Biochemist: The target is Ribonuclease H: MKLILHTDGAARGNPGPAGIGIVIQDEAGTTLAELGEYIGETTNNVAEYRALLRALQEARRLGADSVGIRADSELLVRQVNGQYRVRHPNLVPLHAAVMAELKDFTSFSIAHVPRKENARADALANWALDQTKLAPGKLS

The starting nanobody, numbered sequentially along its chain, is: QVQLQESGGGLVQAGGSLRLSCAASGSISSIRARTWYRQAPGKQREWVATMYGMGEKEYASSVEGRFTLSRDNAKNTVYLQMNSLKPEDTAVYYCNLDDPLGDYWGQGTQVTVSS

The two are predicted to dock like this:
């Protein structure tokens, strides 16, 4: 079974309170899972990686053999595709964890999508942040 | 073959600013990333900031909000604007250029921040 994973990480401040949003669909476009989660204080790029890692774990729980990943972070997409080296010390272990998860799938693809095409994942990430009693103005 | 020349280092009081430059010359094909590292005496070399080929930028948490990358493509130069400098920023700053044909380093420029 191939699943399509839409992921988004958001931080209010860089670093600041952060959330992740995940939408998992089958190839027919049926939504199988939606997840929003507060992940503590961190940076935007760490949040993007944690969203992907969490989505891969959920895809495995749902029994996926293959995944198609959609993210609005060019940096994440190019680092996972091997086009960019990972240099930030906080991203190195997350990239390694993502690559380890991807190794257990029969195949994967990853592509950048514009934020407008990732709106539901973005909404879930922001919903998770809103549930923390941290108003946007208090997070900076 | 690519050569890198850093410049703009010096002595500055805490709270001051410096702009480092890294000018690249030679046979540049496709720049994947240009990176600043720094090394203080007795410490390991530390990643500071990277500008990727598509213009994406990353900063170490210790410099986020104070340091800014920019570039001048006509001069093959990347800049590091360093504001609100602290004594902890004292180090030799090295420029690195990551290109499919090679991994190139400058000789470094000293930045000293006095209290």
């Amino acid at each position: 079974m191939k699943l399509i994973l839409h992921t988004d990480g958001a931080a209010r401040g860089n670093p600041g309170p952060a959330g992740i949003g995940i939408v998992i669909q089958d190839e027919a476009g049926t939504t199988l899972a939606e997840l929003g989660e507060y992940i503590g204080e961190t940076t935007n790029n760490v949040a993007e990686y944690r969203a992907l890692l969490r989505a891969l774990q959920e895809a495995r729980r749902l029994g996926a053999d293959s995944v198609g990943i959609r993210a609005d972070s060019e940096l994440l997409v190019r680092q996972v595709n091997g086009q960019y080296r990972v240099r930030h010390p906080n991203l190195v272990p997350l990239h390694a964890a993502v690559m380890a998860e991807l190794k257990d799938f029969t195949s994967f693809s990853i592509a950048h999508v514009p934020r407008k095409e990732n709106a539901r994942a973005d909404a879930l990430a922001n919903w998770a942040l809103d549930q923390t009693k941290l108003a946007p103005g208090k997070l900076s | 073959q690519v050569q890198l020349q850093e410049s703009g280092g010096g002595l500055v009081q805490a709270g001051g600013s410096l702009r480092l430059s890294c000018a690249a010359s030679g046979s540049i094909s496709s720049i994947r990333a240009r990176t600043w590292y720094r090394q203080a005496p007795g410490k390991q070399r530390e990643w500071v900031a990277t500008m990727y080929g598509m213009g994406e930028k990353e900063y170490a948490s210790s410099v986020e909000g104070r340091f800014t990358l920019s570039r001048d493509n006509a001069k093959n130069t990347v800049y590091l604007q360093m504001n609100s400098l602290k004594p902890e920023d004292t180090a030799v700053y090295y420029c690195n250029l990551d290109d499919p044909l090679g991994d190139y380093w400058g000789q470094g420029t000293q930045v000293t921040v006095s209290s």

Structural biologist: All structures and effects here come from computation, not from experiment.

Biochemist: Would you expect D98S, in the binder's CDR3, to destabilise the complex?

Structural biologist: Yes, the complex is likely destabilised. D98 forms salt bridges with the target's loop residues R85 and R87. Serine is shorter and uncharged, and the variant has no reliable placement on the target, which suggests that the charge pairing matters.

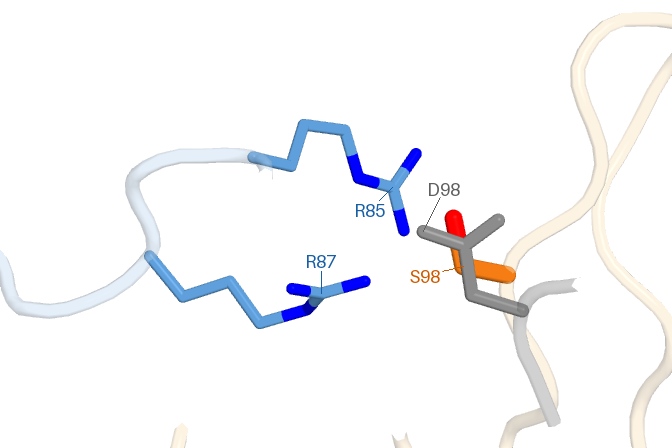
D98S laid onto the earlier design's pose near R85 and R87, with the old side chain gray, the new one orange and target residues blue. Here and below, any dashes link polar atoms that lie close in one sampled model; the description keeps to bonds found in a majority of the models.

Biochemist: Is E58I, in CDR2, an improvement or a regression over the best design so far?

Structural biologist: A large predicted regression. E58 hydrogen-bonds to the target's N45 and rests against L75 and H88. Isoleucine cannot supply that hydrogen bond, and how the variant would bind is uncertain.

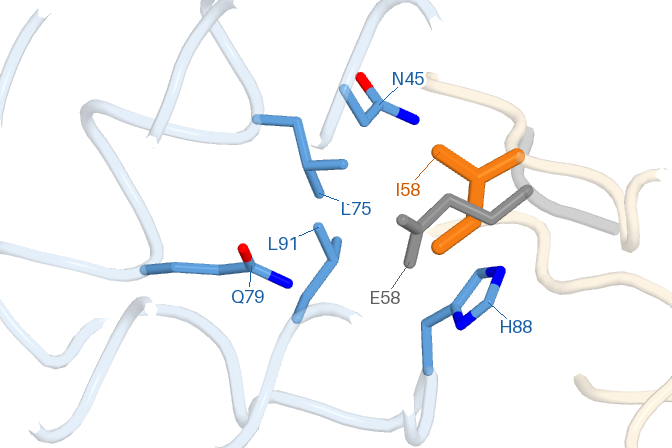
E58I with the target's N45, L75, Q79, H88 and L91.

Biochemist: Is Y52R, also in CDR2, tolerated without loss of predicted affinity?

Structural biologist: No, much of the predicted affinity is lost. Y52 lies against the target's L75 and Y84 and hydrogen-bonds to Q79. Arginine trades the ring for a positive charge near an arginine-rich surface, which may be why no convincing complex emerges.

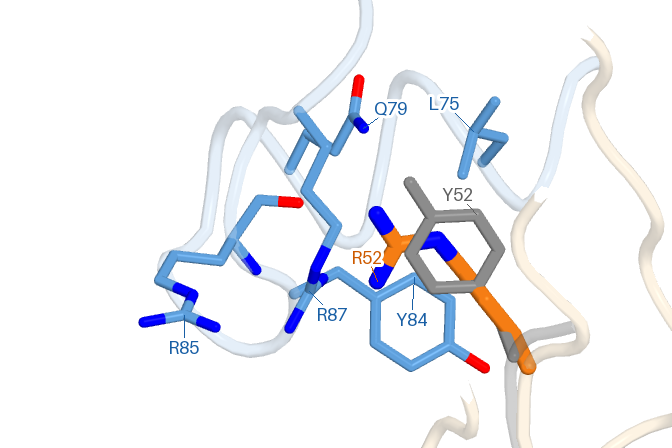
Y52R laid onto the earlier design's pose among the target's L75, Q79, Y84, R85 and R87.

Biochemist: Does T35W, in CDR1, do anything to binding at all?

Structural biologist: Yes, it is predicted to weaken it greatly. The small T35 sits against the target's R87 and hydrogen-bonds to it. Tryptophan probably crowds that arginine, though the modelled arrangement is too uncertain to show this.

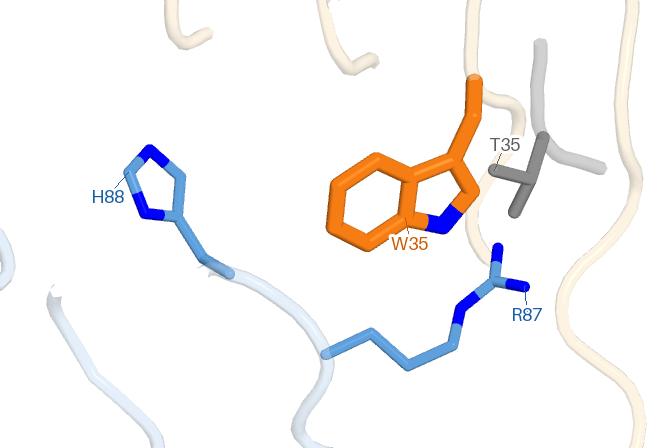
T35W beside the target's R87 and H88.

Biochemist: Would you expect Y52M to destabilise the complex?

Structural biologist: Yes, it is likely destabilised by a wide margin, with no dependable binding mode. Methionine is hydrophobic, but it lacks both the flat ring that meets the target's L75 and Y84 and the hydroxyl for Q79. So arginine's charge is probably not the whole problem at this position.

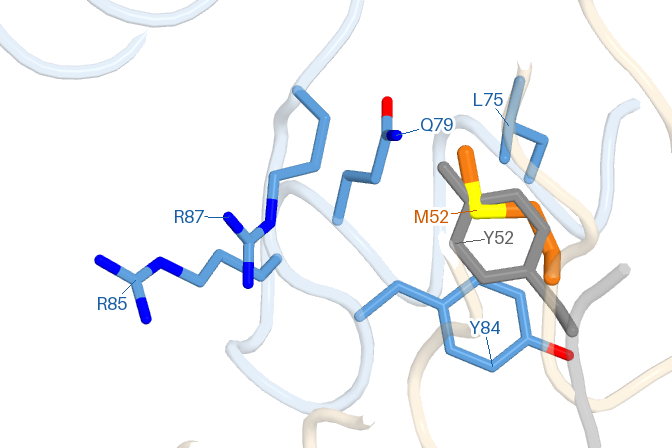
Y52M with the target's L75, Q79, Y84, R85 and R87.

Biochemist: How does A33R, in CDR1, compare with the best design so far?

Structural biologist: It is a large regression in predicted binding. A33 only grazes the target's R87, and the variant finds no secure fit. I infer that a long, positive side chain is unwelcome so close to another arginine, whether through bulk or repulsion.

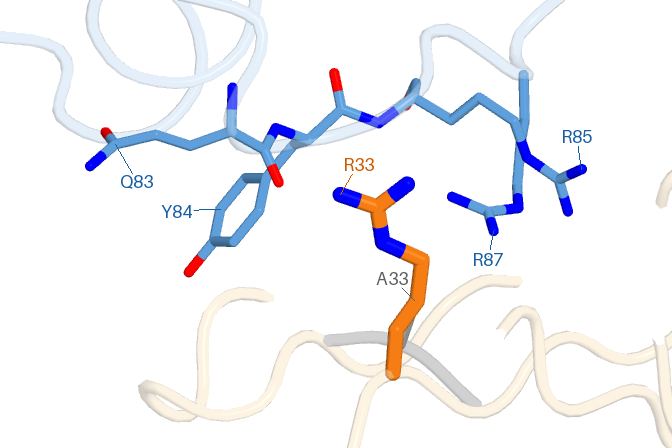
A33R laid onto the earlier design's pose near the target's Q83, Y84, R85 and R87.

Biochemist: Is E56H, in CDR2, tolerated?

Structural biologist: No, predicted affinity drops. E56 leans on the target's Y84 and hydrogen-bonds to it. Histidine has a different reach and shape and may not reproduce that contact, but its placement is too doubtful to tell.

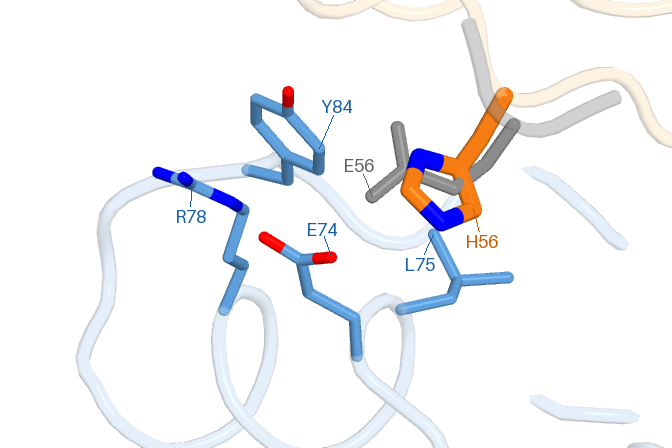
E56H near the target's E74, L75, R78 and Y84.

Biochemist: Does E58L do anything to binding?

Structural biologist: Yes, it weakens predicted binding, though less severely than isoleucine does, and again the docking is unreliable. Neither hydrophobic replacement can hydrogen-bond to the target's N45, so greasy contact with L75 seems an insufficient substitute for glutamate.

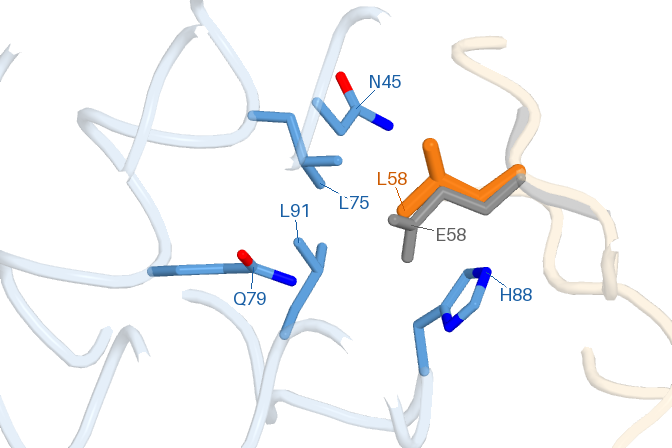
E58L laid onto the earlier design's pose near the target's N45, L75, Q79, H88 and L91.

Biochemist: Would you expect D98E to destabilise the complex?

Structural biologist: No, the complex is likely stabilised, and this becomes the best design so far. E98 keeps the salt bridges with the target's R85 and R87. The partners are unchanged, so the contacts alone don't explain the gain, but the extra methylene may let the carboxylate reach them more comfortably.

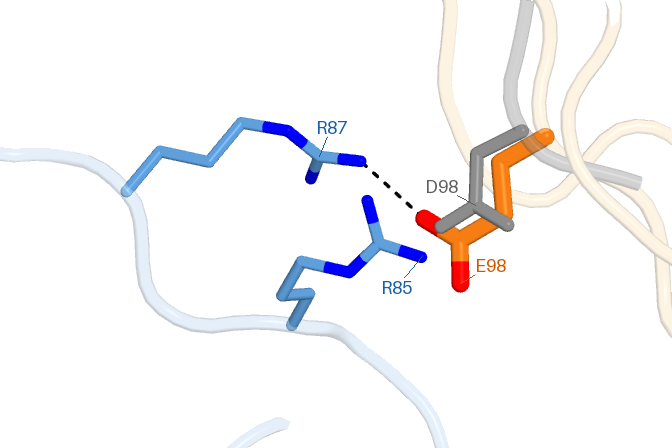
D98E with the target's R85 and R87.

Biochemist: With E98 carried forward, is R32W, in CDR1, an improvement or a regression?

Structural biologist: A large predicted regression, with no trustworthy pose. R32 only brushes the target's Q83 and Y84, so lost contacts hardly account for it. A broad, rigid ring may fit poorly where a flexible polar chain can adapt.

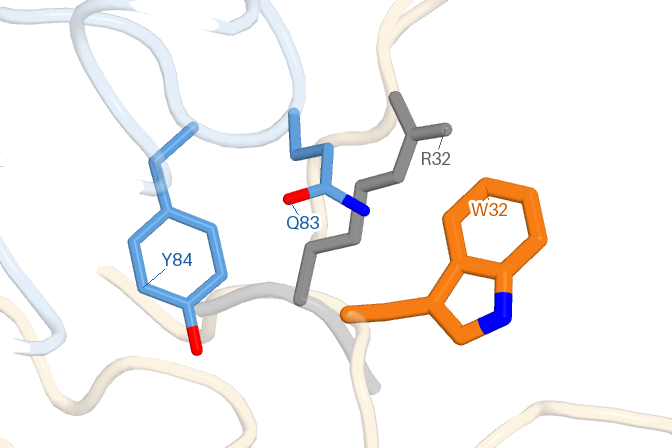
R32W beside the target's Q83 and Y84.

Biochemist: Is Y52L tolerated without loss of predicted affinity?

Structural biologist: No, the computed loss is large, and the binder no longer settles clearly on the target. In the best design so far, Y52 rests on the target's L75 and Y84 without the hydrogen bond to Q79. Since leucine fares badly here, as methionine and arginine do earlier, the aromatic ring looks like the important feature.

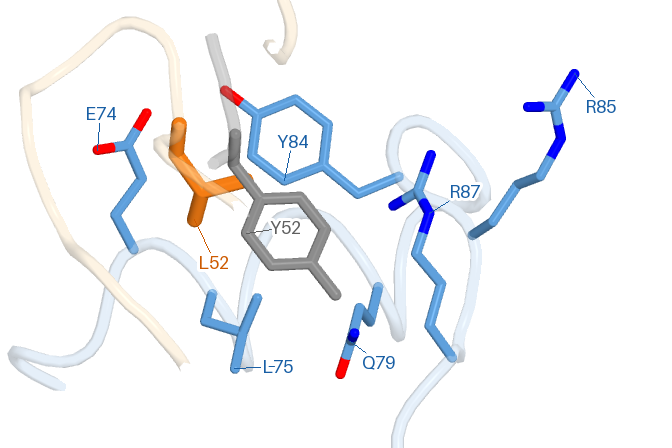
Y52L among the target's E74, L75, Q79, Y84, R85 and R87.

Biochemist: Does E56Y do anything to binding?

Structural biologist: Not really, it is predicted to be neutral and is not kept. E56 now lies against the target's L75, and tyrosine retains that contact while hydrogen-bonding to N45. Elsewhere, the binder's Y37 gains a hydrogen bond to the target's R87, M54 shifts from R78 to L75 and Y84, and E58 leaves L75. These gains and losses seem to cancel.

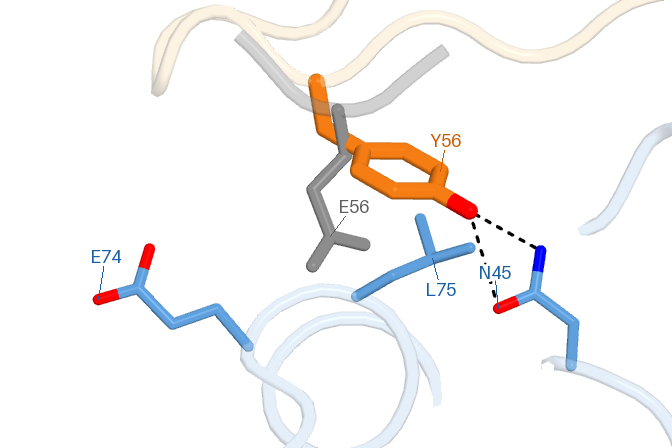
E56Y with the target's N45, E74 and L75.

Biochemist: Would you expect D103L, in CDR3, to destabilise the complex?

Structural biologist: Yes, it is likely destabilised. D103 forms a salt bridge with the target's R85, whereas leucine makes only glancing contact with it. That arginine appears to prefer an acidic partner here, even with the binder's E98 already engaging it.

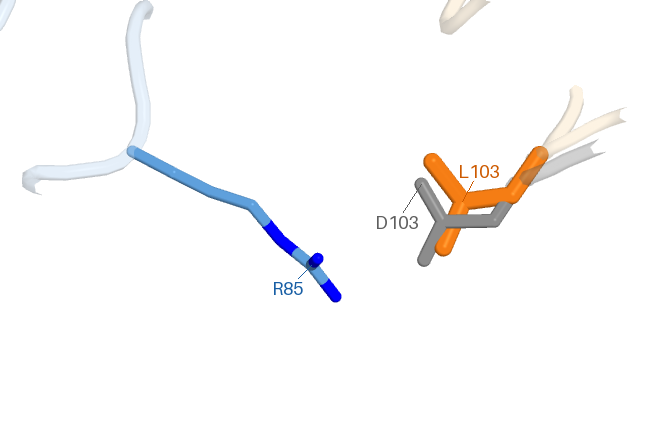
D103L beside the target's R85.

Biochemist: Is Y59R, in CDR2, an improvement or a regression?

Structural biologist: Neither; it is predicted to perform on par, and Y59 stays. Y59 has a backbone hydrogen bond with the target's H88, while R59 just skims that residue. The bond fades at no evident cost, so this position probably contributes little through its side chain.

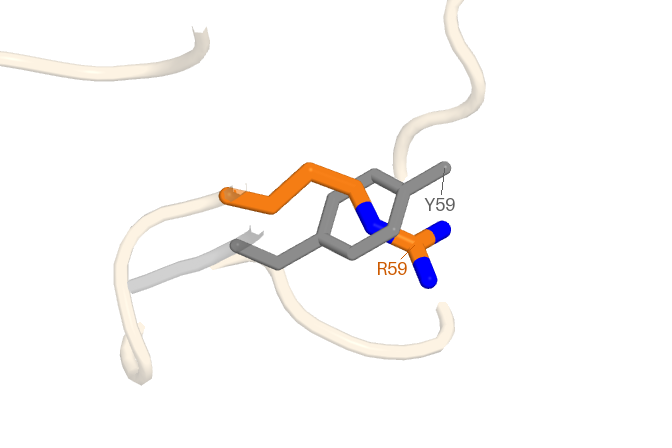
Y59R, with no target residue close enough to be drawn.

Biochemist: Is E98W tolerated?

Structural biologist: No, predicted affinity falls sharply, and the geometry of the complex becomes uncertain. Tryptophan can stack against arginine, but it cannot replace the salt bridges to the target's R85 and R87. Together with the serine result, this points to a need for negative charge at binder position 98.

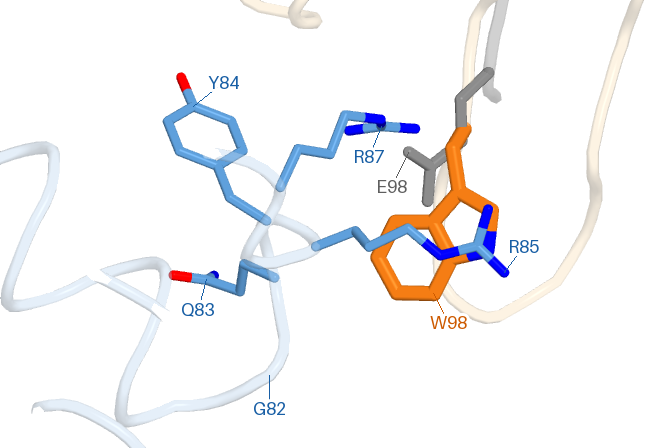
E98W near the target's G82, Q83, Y84, R85 and R87.

Biochemist: Does G53E, in CDR2, do anything to binding?

Structural biologist: Yes, it strengthens predicted binding, making this the best design so far. Glycine has no side chain and scarcely reaches the target's Y84. Glutamate lies against that ring and forms a salt bridge with R78 on the target's helix, apparently filling unused space with a complementary charge.

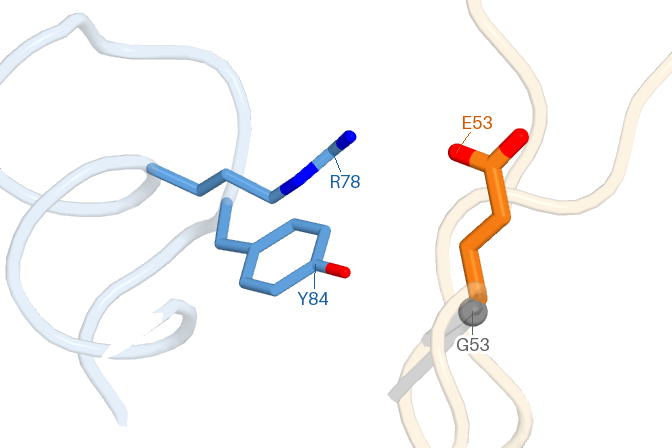
G53E with the target's R78 and Y84.

Biochemist: With E98 and E53 in place, would you expect R32S+E53G+M54N to destabilise the complex?

Structural biologist: Yes, it is likely much less stable, and no credible arrangement is found. Beforehand, R32 lightly touches the target's G82, Q83 and Y84, while E53 pairs with R78 and rests on Y84. M54 lies against E74 and R78, with a backbone hydrogen bond to Y84. Restoring glycine undoes the earlier gain, and the shorter serine and asparagine may give up further contact, but the loss cannot be assigned to any one edit.

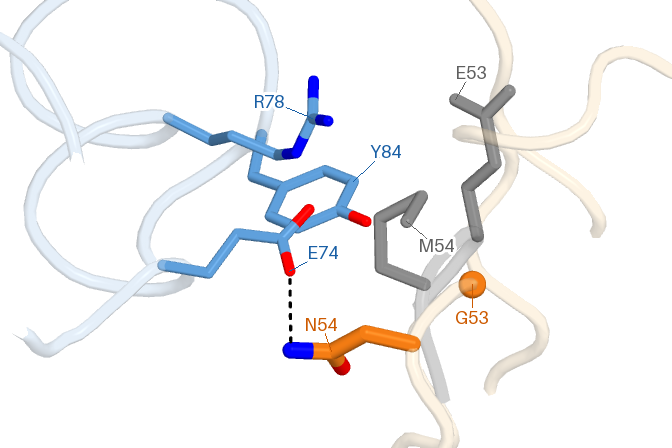
The M54N and E53G edits near the target's E74, R78 and Y84.

Biochemist: Is T35D+T50S+D103E an improvement or a regression over the best design so far?

Structural biologist: A predicted improvement, and all three edits are kept. At this stage T35 in CDR1 and T50 in CDR2 make only faint contact with the target's R87. D35 now presses against it and forms a salt bridge, S50 hydrogen-bonds to it, and the binder's Y52 also gains contact with it. E103 preserves the salt bridge to the target's R85. A snugger polar pocket around R87 is a plausible cause, though no edit is tested alone.

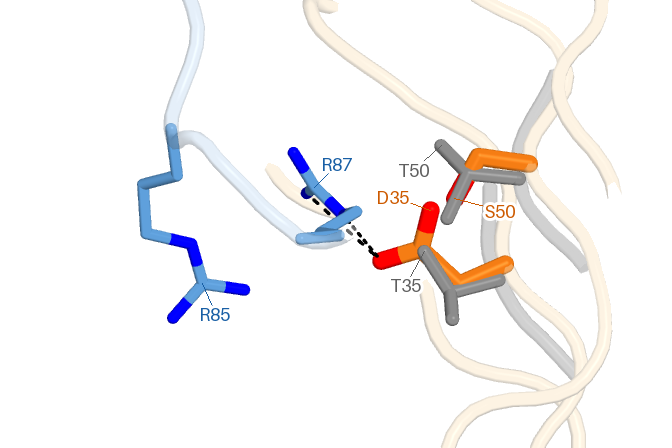
The T35D and T50S edits with the target's R85 and R87.

Biochemist: Which design is best overall?

Structural biologist: That one, which carries T35D+T50S+G53E+D98E+D103E. It has a confidently modelled interface and is predicted to bind far better than the starting nanobody.

Its sequence is: QVQLQESGGGLVQAGGSLRLSCAASGSISSIRARDWYRQAPGKQREWVASMYEMGEKEYASSVEGRFTLSRDNAKNTVYLQMNSLKPEDTAVYYCNLEDPLGEYWGQGTQVTVSS

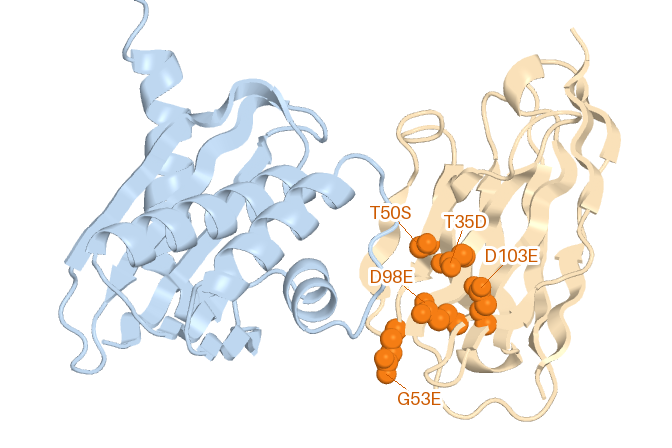
The final complex, with the target pale blue, the binder pale orange and side chains that differ from the start as orange spheres.

Biochemist: What does this target want from a binder?

Structural biologist: Above all, the predictions favor acidic side chains facing its arginines. The binder's E98 bridges the target's R85 and R87, E103 pairs with R85, D35 with R87, and E53 with R78. The evidence is clearest at positions 98 and 53, where single edits to glutamate improve predicted binding. Small polar residues at 35 and 50 appear to suit the space around R87.

They also favor tyrosine at binder position 52, against the target's L75, Y84 and R87. Around it, the binder's framework residue W47 covers the target's R87, H88 and P89, though it is never varied, and M54 rests on E74 and R78. Glutamate is preferred to isoleucine or leucine at 58, even though its hydrogen bond to the target's N45 is absent from the final model. The binder's R32 ends up hydrogen-bonded to the backbone of the target's Q83. There is some freedom at 59, and at 56, where tyrosine is tolerated but histidine is not.

The predictions argue against removing the acid at binder position 98 or 103, giving up the ring at 52, placing arginine at 33, or putting tryptophan at 32 or 35.